Client: My target is a protein from Alphaproteobacteria that contains a LexA repressor DNA-binding domain, and my sequence may cover only part of it. The target sequence is: MTRIGVTERQAAVLTVIEDEVASGRPSPNTVELSRATGYSTGEIARILDALEYMGFITRIPNRRRNIRLCSPSVRMAPDDHLIAELTRRGYLVRKGLDQ

My starting design is an 87-residue minibinder: SEEEEEEILEDIELVLKRNFSEAEQKAARKILRRIREEFSGEEKIGLLESAAEFFEDEMPETDEPFSDEEIDEYYRRLVAAYRRKNQ

The two are predicted to dock like this:
Amino acid sequence: MTRIGVTERQAAVLTVIEDEVASGRPSPNTVELSRATGYSTGEIARILDALEYMGFITRIPNRRRNIRLCSPSVRMAPDDHLIAELTRRGYLVRKGLDQ
Amino acid sequence: SEEEEEEILEDIELVLKRNFSEAEQKAARKILRRIREEFSGEEKIGLLESAAEFFEDEMPETDEPFSDEEIDEYYRRLVAAYRRKNQ
């Protein structure tokens, strides 16, 4: 496993997502992830929360098949570059407190 | 068990909140309530476990409210599918 900071289970789920997206298929839903990995749908939900928190994915709220991969270049970009671009696009950008 | 039932419902709710529209969530919760009211024991647990798959696979995607007749139909289909699988 080459992804630093993720558990073995988190890596397994992320790999399934990457494979589906790379194949041009829609992102997998929770049941499909459960079948592919053997983890319960609740465990999948918690793993997806962790992957999103760590910046490996984003999700569109309240939609099925809602997972997008966060590219390595976005994850590695300096904060000031990301803030500047979002501000240019018209967003109000505010850094949250660590919690 | 009651602990098992609660755990399954918590798992379903996590998925509903994240991945389903408000209309879909409302319909799903009505179906889950009916399972809890009309069934007991292992059959209730099995139906609750099957419901997550049913909501993903069989319920149409929509932002529009489901009618009571539609919810009744999906409920009957969920129960029938479960019983066929467990003959």
């Amino acid at each position: 496993m080459t992804r630093i900071g993720v558990t073995e289970r988190q890596a397994a789920v992320l790999t399934v997502i990457e494979d589906e997206v790379a194949s041009g298929r829609p992102s997998p839903n929770t049941v499909e992830l459960s079948r592919a990995t053997g983890y319960s749908t609740g465990e999948i939900a918690r793993i997806l929360d962790a992957l999103e928190y760590m910046g490996f994915i984003t999700r569109i709220p309240n939609r099925r098949r809602n997972i997008r991969l966060c590219s390595p270049s976005v994850r590695m970009a300096p904060d000031d570059h990301l803030i500047a671009e979002l501000t240019r696009r018209g967003y109000l950008v505010r850094k949250g407190l660590d919690q | 068990s009651e602990e098992e039932e609660e755990e399954i419902l918590e798992d379903i709710e996590l998925v509903l909140k994240r991945n389903f529209s408000e209309a879909e969530q409302k319909a799903a919760r009505k179906i889950l309530r009916r399972i809890r009211e009309e069934f007991s024991g292992e059959e209730k647990i099995g139906l609750l476990e099957s419901a997550a798959e049913f909501f993903e696979d069989e319920m149409p995607e929509t932002d529009e409210p489901f009618s009571d007749e539609e919810i009744d139909e999906y409920y009957r289909r969920l129960v029938a599918a479960y019983r066929r699988k467990n003959q």

Where does it sit?

Consultant: It covers a helical patch of the target, including Thr30, Val31, Arg35, Thr41, Gly42, Arg46 and Asp49, and an arginine-rich loop running from Ile60 to Asn66. Binder helices 1 and 3 face the patch, while the start of helix 2 and nearby loops meet the target's loop. All structures and binding effects here are computed, not measured.

Client: With that design as the template, what does Arg18→Trp + Pro60→Asp do?

Consultant: The predicted effect is negative, with no reliable binding pose. Arg18, in binder helix 1, forms a salt bridge with target Asp49, which tryptophan cannot replace. Loop residue Pro60 hydrogen-bonds through its backbone to target Arg64, and losing proline's rigidity may loosen that loop.

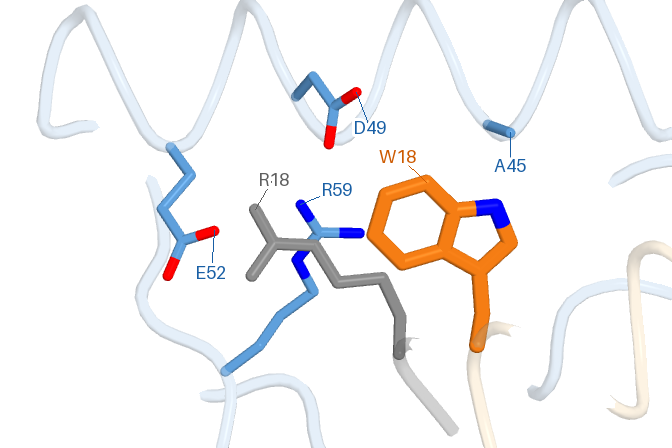
Arg18→Trp near target Ala45, Asp49, Glu52 and Arg59, with the old side chain gray, the new one orange and target residues blue. Only one of the repeated predictions is pictured each time, with dashes for its possible hydrogen bonds; the text goes by what most predictions agree on, which may be fewer bonds.

Client: What about Asp11→Thr + Phe20→Leu + Glu24→Lys?

Consultant: It ranks far lower, and its placement is uncertain. In the template, Asp11 of helix 1 pairs with target Arg46, while loop residue Phe20 rests against target Arg64 and Glu24 of helix 2 salt-bridges to it. Both charge pairs are removed, and lysine would probably repel Arg64.

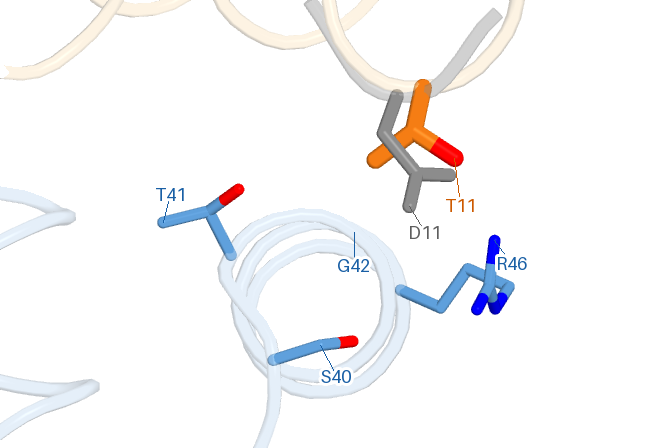
Asp11→Thr, overlaid on the earlier pose, near target Ser40, Thr41, Gly42 and Arg46.

Client: And Lys17→Glu + Ala52→Leu + Asp57→Asn?

Consultant: Predicted binding is greatly improved, so this becomes the template. In helix 3, Ala52 only grazes target Val31, whereas leucine reaches both Val31 and Thr41, plausibly filling a nonpolar gap. In helix 1, position 17 goes from brushing target Asn62 to a backbone hydrogen bond with it. Asn57, like the aspartate before it, just skims target Asn29. No one mutation can take the credit.

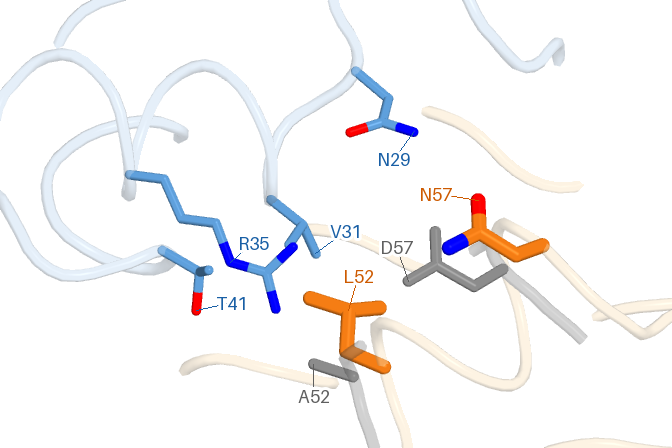
Ala52→Leu + Asp57→Asn near target Asn29, Val31, Arg35 and Thr41.

Client: How does Asn19→Trp + Glu53→Ser fare?

Consultant: It is expected to reduce affinity sharply, and no dependable complex emerges. Asn19, in helix 1, hydrogen-bonds to target Thr30 and Asn66, a polar niche where tryptophan is probably too bulky. Glu53, in helix 3, lies against target Val31 and salt-bridges to Arg35, which serine cannot do.

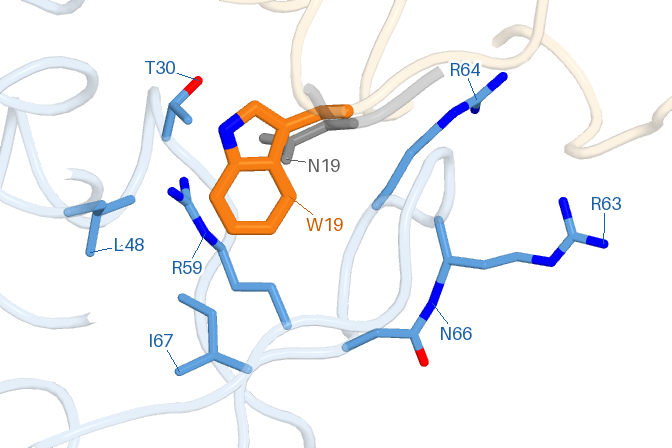
Asn19→Trp among target Thr30, Arg59, Arg63, Arg64 and Asn66.

Client: What happens with Leu14→Arg + Glu17→Arg?

Consultant: That mutant ranks lower. Leu14, in helix 1, nestles against target Gly42 and Arg46. Arginine there contacts Ala45 instead and brings a like charge close to Arg46, a likely penalty. Position 17 keeps its backbone bond, while binder Arg18 switches its salt bridge from target Asp49 to target Glu52.

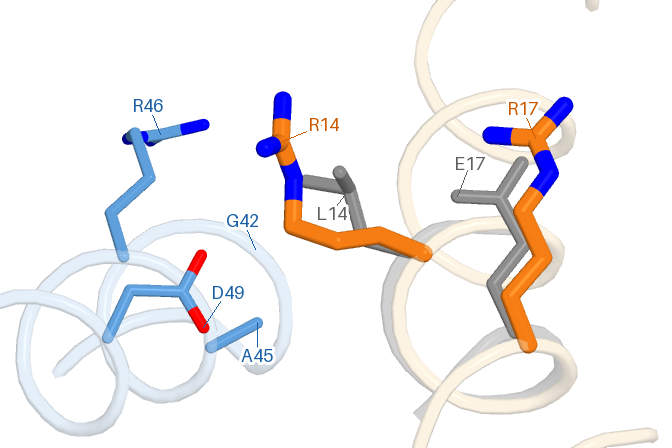
Leu14→Arg + Glu17→Arg near target Gly42, Ala45, Arg46 and Asp49.

Client: How about Asp11→Ser + Glu53→Gln?

Consultant: The pair is predicted to be harmful. In this template Asp11 rests on target Gly42, which serine hardly reaches. Gln53 still meets target Val31 but loses the Arg35 salt bridge, suggesting that charge matters here. Binder Asn19 also loses its bond to target Thr30, and new contacts there from binder Leu52 and Glu56 do not compensate.

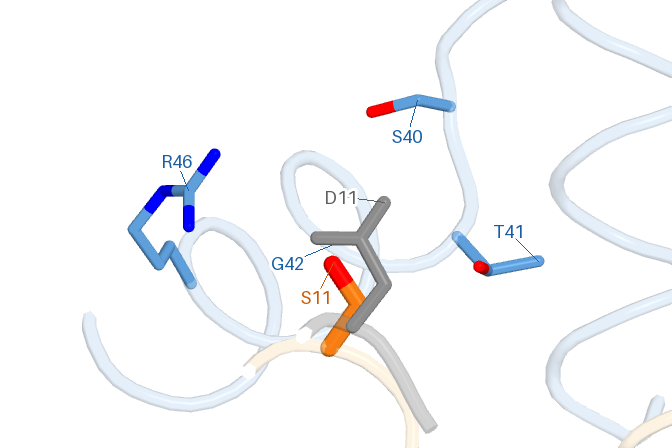
Asp11→Ser near target Ser40, Thr41, Gly42 and Arg46.

Client: What is the effect of Ala81→Leu + Lys85→Ala?

Consultant: Predicted binding is essentially unchanged, and the template stays. Both positions lie in helix 4 and have no lasting contact with the target, before or after.

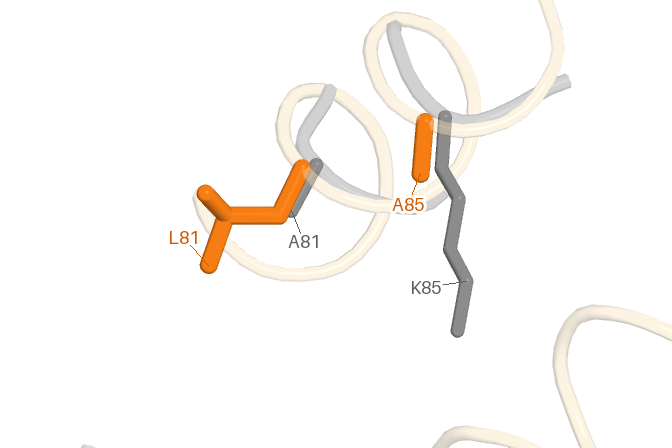
Ala81→Leu + Lys85→Ala, with no target residue close enough to draw.

Client: And Leu52→Met + Met59→Gln?

Consultant: The predicted effect is negative. Met52 keeps target Val31 but loses Thr41, so branched leucine may fit that spot better than a flexible chain. Binder loop position 59 retains its backbone bond to target Arg64. Binder Glu56 gains contacts with target Thr30 and Val31, without making up the difference.

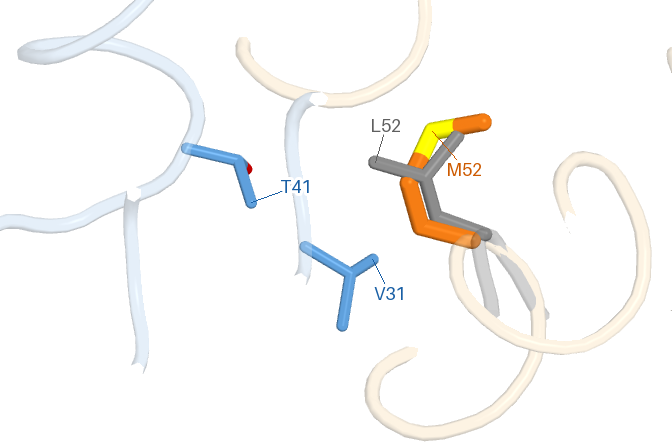
Leu52→Met beside target Val31 and Thr41.

Client: What does Asp11→Phe + Glu24→Met + Met59→Ile give?

Consultant: A much lower rank, with no trustworthy pose. Phenylalanine may crowd target Gly42, where Asp11 sits, and methionine cannot reproduce Glu24's salt bridge to target Arg64. Isoleucine might also disturb the backbone bond from binder position 59 to that arginine.

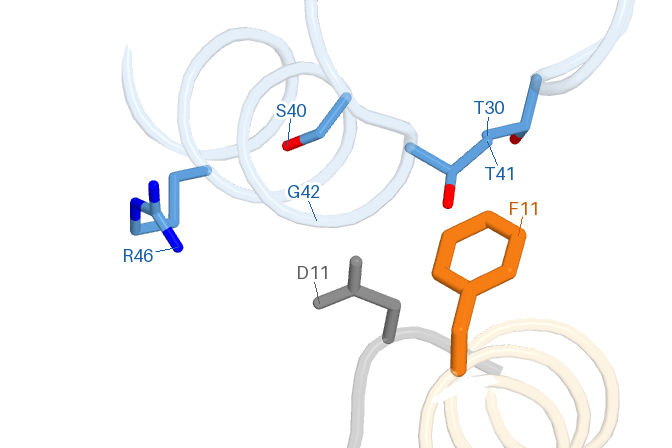
Asp11→Phe near target Thr30, Thr41, Gly42 and Arg46.

Client: How does Leu14→Phe + Glu24→Ser compare?

Consultant: Predicted binding is strongly reduced. Phe14 only brushes target Gly42, Ala45 and Arg46, so the larger ring seems to fit less snugly than leucine. Ser24 gives up the salt bridge and scarcely reaches target Arg64. New hydrogen bonds from binder Glu56 to target Asn29, and from binder Glu61 to the Arg64 backbone, do not offset this.

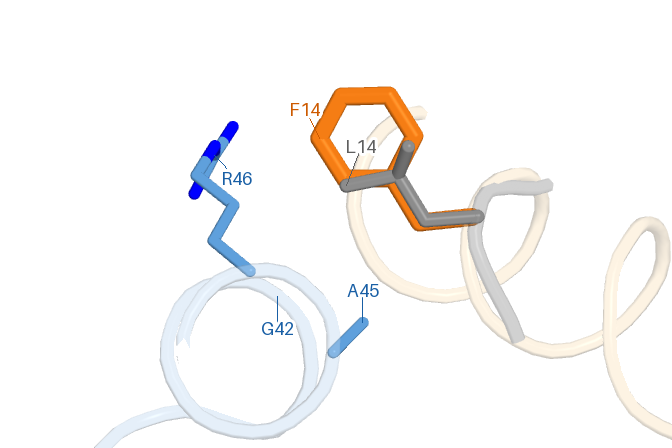
Leu14→Phe beside target Gly42, Ala45 and Arg46.

Client: What about Phe20→Tyr + Phe55→Tyr + Glu56→Leu?

Consultant: This is predicted to be very harmful, leaving the binding mode unresolved. All three template residues surround target Arg64: Phe20 leans on it, while Phe55 and Glu56 of helix 3 bond to it through their backbones. Added hydroxyls or the lost negative charge could upset that cradle.

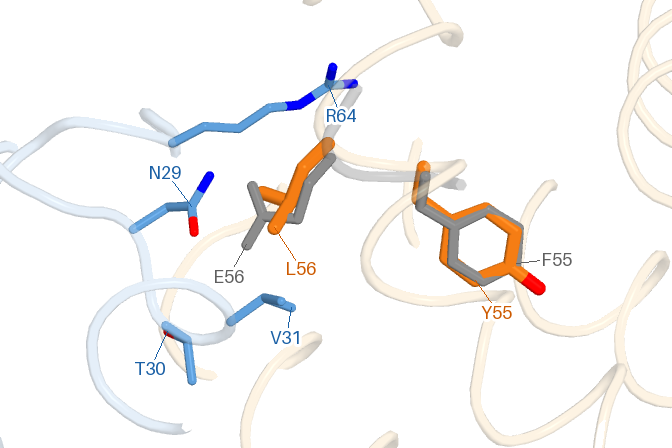
Glu56→Leu + Phe55→Tyr near target Asn29, Thr30, Val31 and Arg64.

Client: And Ala81→Glu + Lys85→Ala?

Consultant: It is predicted to be harmless, with no clear gain, so the template stands. These helix 4 positions again stay clear of the target. Binder Asp11 picks up a hydrogen bond to the backbone of target Gly42, without moving the ranking.

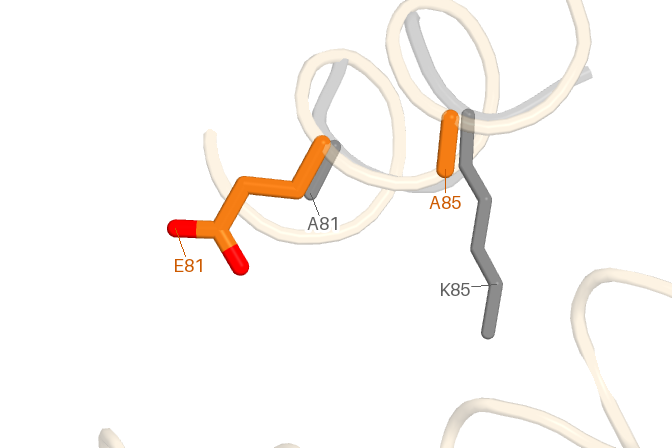
Ala81→Glu + Lys85→Ala, with no target residue near enough to show.

Client: What comes of Glu17→Gln + Glu56→Val + Asn57→Thr?

Consultant: The mutant ranks far lower. Gln17 keeps its backbone bond. Val56 preserves the contacts with target Asn29 and Arg64 and adds Val31, while Thr57 drifts clear of Asn29. Elsewhere, binder Asn19 gains contacts with the target loop, but Ser21 loses its backbone bond to target Asn62 and Leu52 leaves Val31. Removing two acids near so many arginines may contribute.

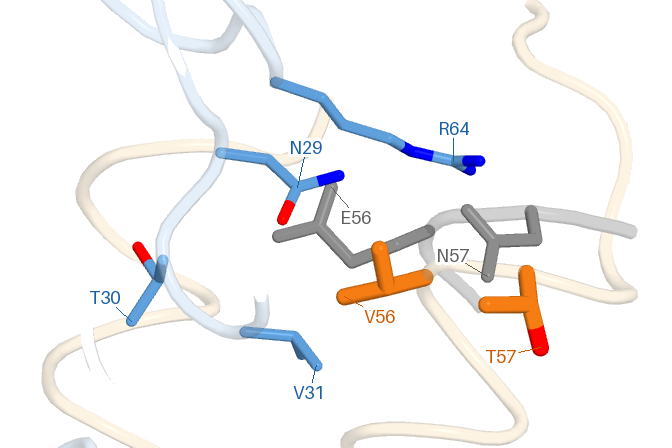
Glu56→Val + Asn57→Thr near target Asn29, Thr30, Val31 and Arg64.

Client: How about Gln25→Leu + Glu56→Ala + Glu61→Asn?

Consultant: It is expected to reduce affinity greatly, and the binder has no convincing placement. Gln25, in helix 2, only grazes target Asn62. Glu56 lies against target Asn29, and loop residue Glu61 against Arg64, so losing both acids plausibly makes the binder less welcoming to that arginine.

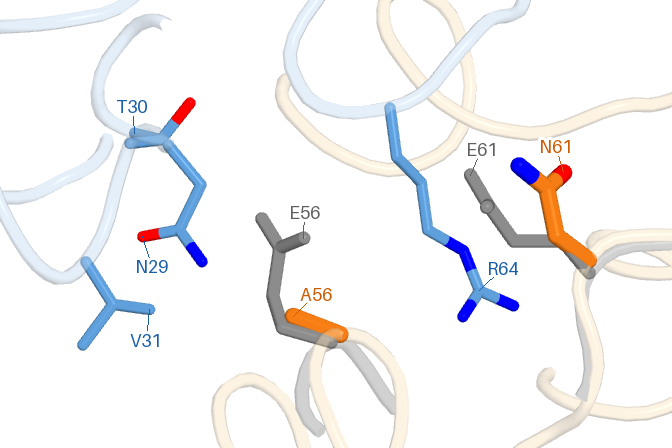
Glu56→Ala + Glu61→Asn near target Asn29, Thr30, Val31 and Arg64.

Client: What does Tyr74→Asp + Arg77→Glu do?

Consultant: The predicted effect is positive, and this mutant becomes the template. Neither helix 4 position contacts the target steadily, before or after. Binder Glu56 trades its backbone bond to target Arg64 for close contact and hydrogen bonds with Thr30, but similar bonds appear in lower-ranking mutants, so contacts do not explain the gain. Extra negative charge might suit this basic site, although Ala81→Glu + Lys85→Ala brings no such benefit.

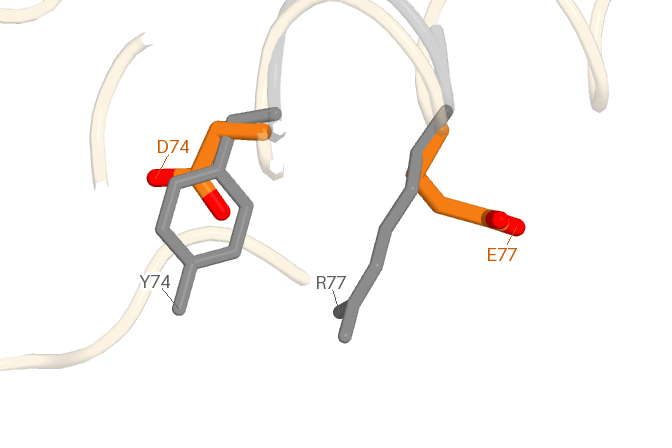
Tyr74→Asp + Arg77→Glu, with no target residue within drawing range.

Client: And Ser21→Ala + Glu53→Phe?

Consultant: Predicted binding is reduced. Loop position 21 keeps its backbone bond to target Asn62. Phe53 lies against target Val31 and Arg35, but nonpolar contact apparently does not replace the salt bridge. Binder Asn19 also loses its bond to target Thr30.

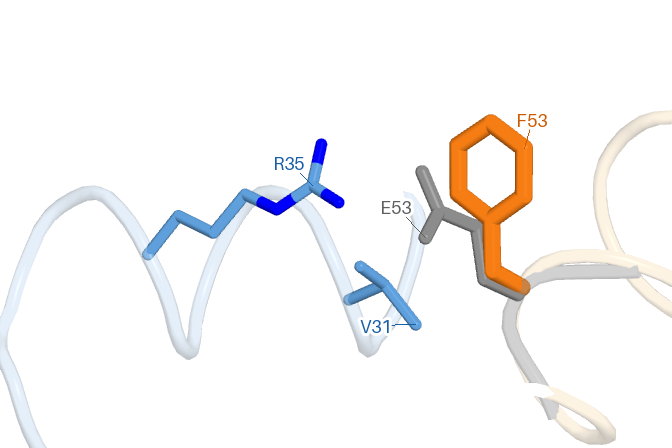
Glu53→Phe beside target Val31 and Arg35.

Client: What happens with Glu53→Asp + Glu56→Met?

Consultant: The predicted effect is strongly negative. Asp53 retains both the Val31 contact and the Arg35 salt bridge on the target. Met56 touches target Asn29, Val31 and Arg64, regaining the backbone bond to Arg64, but loses glutamate's hydrogen bonds to Thr30 and Val31. Binder Leu14 also leaves target Ala45. Position 56 is the likelier cause, though it is not isolated.

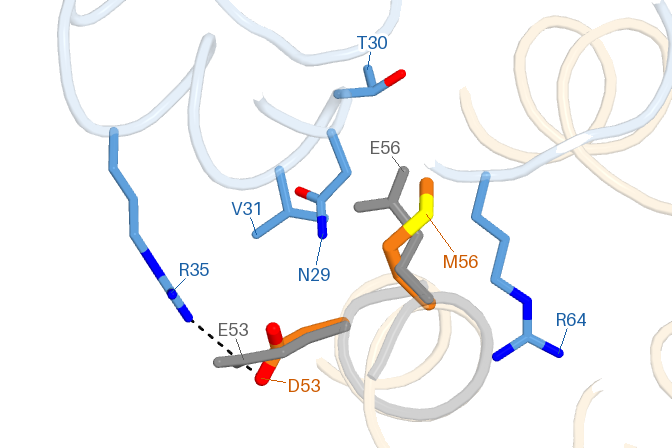
Glu56→Met + Glu53→Asp near target Asn29, Thr30, Val31, Arg35 and Arg64.

Client: How does Glu24→Asp + Glu53→Lys fare?

Consultant: It ranks much lower, without a credible pose. Lys53 would face target Arg35 with a like charge in place of a salt bridge. Asp24 stays acidic but may be too short to pair well with target Arg64.

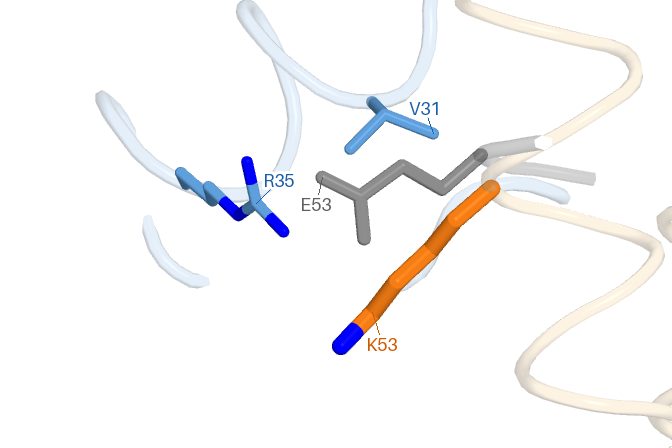
Glu53→Lys, overlaid on the earlier pose, beside target Val31 and Arg35.

Client: What about Glu17→Gln + Glu56→Ser + Asp63→Gln?

Consultant: Predicted binding is sharply reduced, and the pose is in doubt. Three acids go at once. Serine is probably too short for Glu56's bonds to target Thr30 and Val31, and glutamine cannot keep the salt bridge from binder loop residue Asp63 to target Arg63. Glu17's bond to target Asn62 uses only backbone, so it should depend less on the side chain.

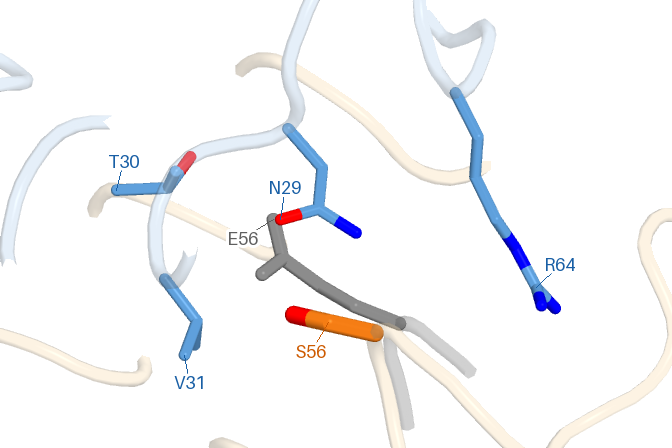
Glu56→Ser, overlaid on the earlier pose, near target Asn29, Thr30, Val31 and Arg64.

Client: Which design is best overall?

Consultant: The template carrying Lys17→Glu + Ala52→Leu + Asp57→Asn + Tyr74→Asp + Arg77→Glu. It ranks far higher than the start and has a confidently predicted interface, in which Asn57 now hydrogen-bonds to target Asn29. Its sequence is: SEEEEEEILEDIELVLERNFSEAEQKAARKILRRIREEFSGEEKIGLLESALEFFENEMPETDEPFSDEEIDEDYRELVAAYRRKNQ

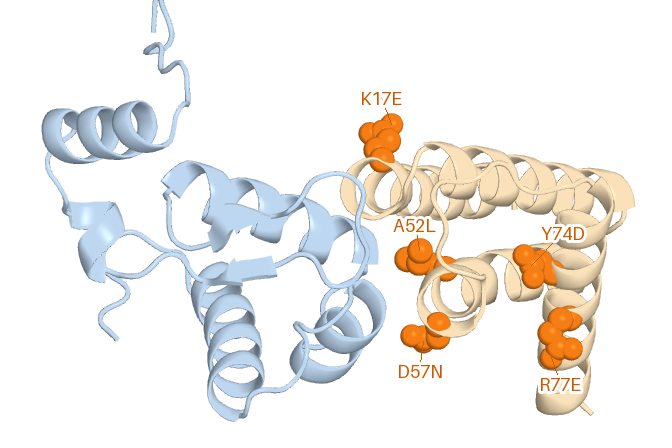
The whole final complex, with the target pale blue, the binder pale orange and side chains that differ from the start as orange spheres.

Client: So what does this target want from a binder?

Consultant: The predictions favor acids facing its arginines: binder Glu24 for target Arg64, Glu53 for Arg35, and Asp63 for Arg63. Binder Arg18 supplies the opposite charge for target Asp49. Glu56 and Asn19 provide hydrogen bonds around target Thr30, and every mutant replacing Glu24 or Glu56 ranks far lower.

The predictions also favor medium-sized nonpolar side chains on the helical patch, with binder Leu52 against target Val31 and Thr41 and Leu14 near Ala45, alongside compact Asp11 at Gly42. The target loop is held by backbone bonds from binder positions 17 to 21, 55, 59 and 60, with Phe20 against Arg64, so those stretches should keep their shape. Helix 4 tolerates the substitutions at 81 and 85, and acids at 74 and 77 are favored together, for unclear reasons.

Avoid positive charges facing target arginines, neutral replacements for the interface acids, and bulky rings at binder positions 11, 14, 18 and 19. Because every mutant combines mutations, these preferences for single positions remain inferences.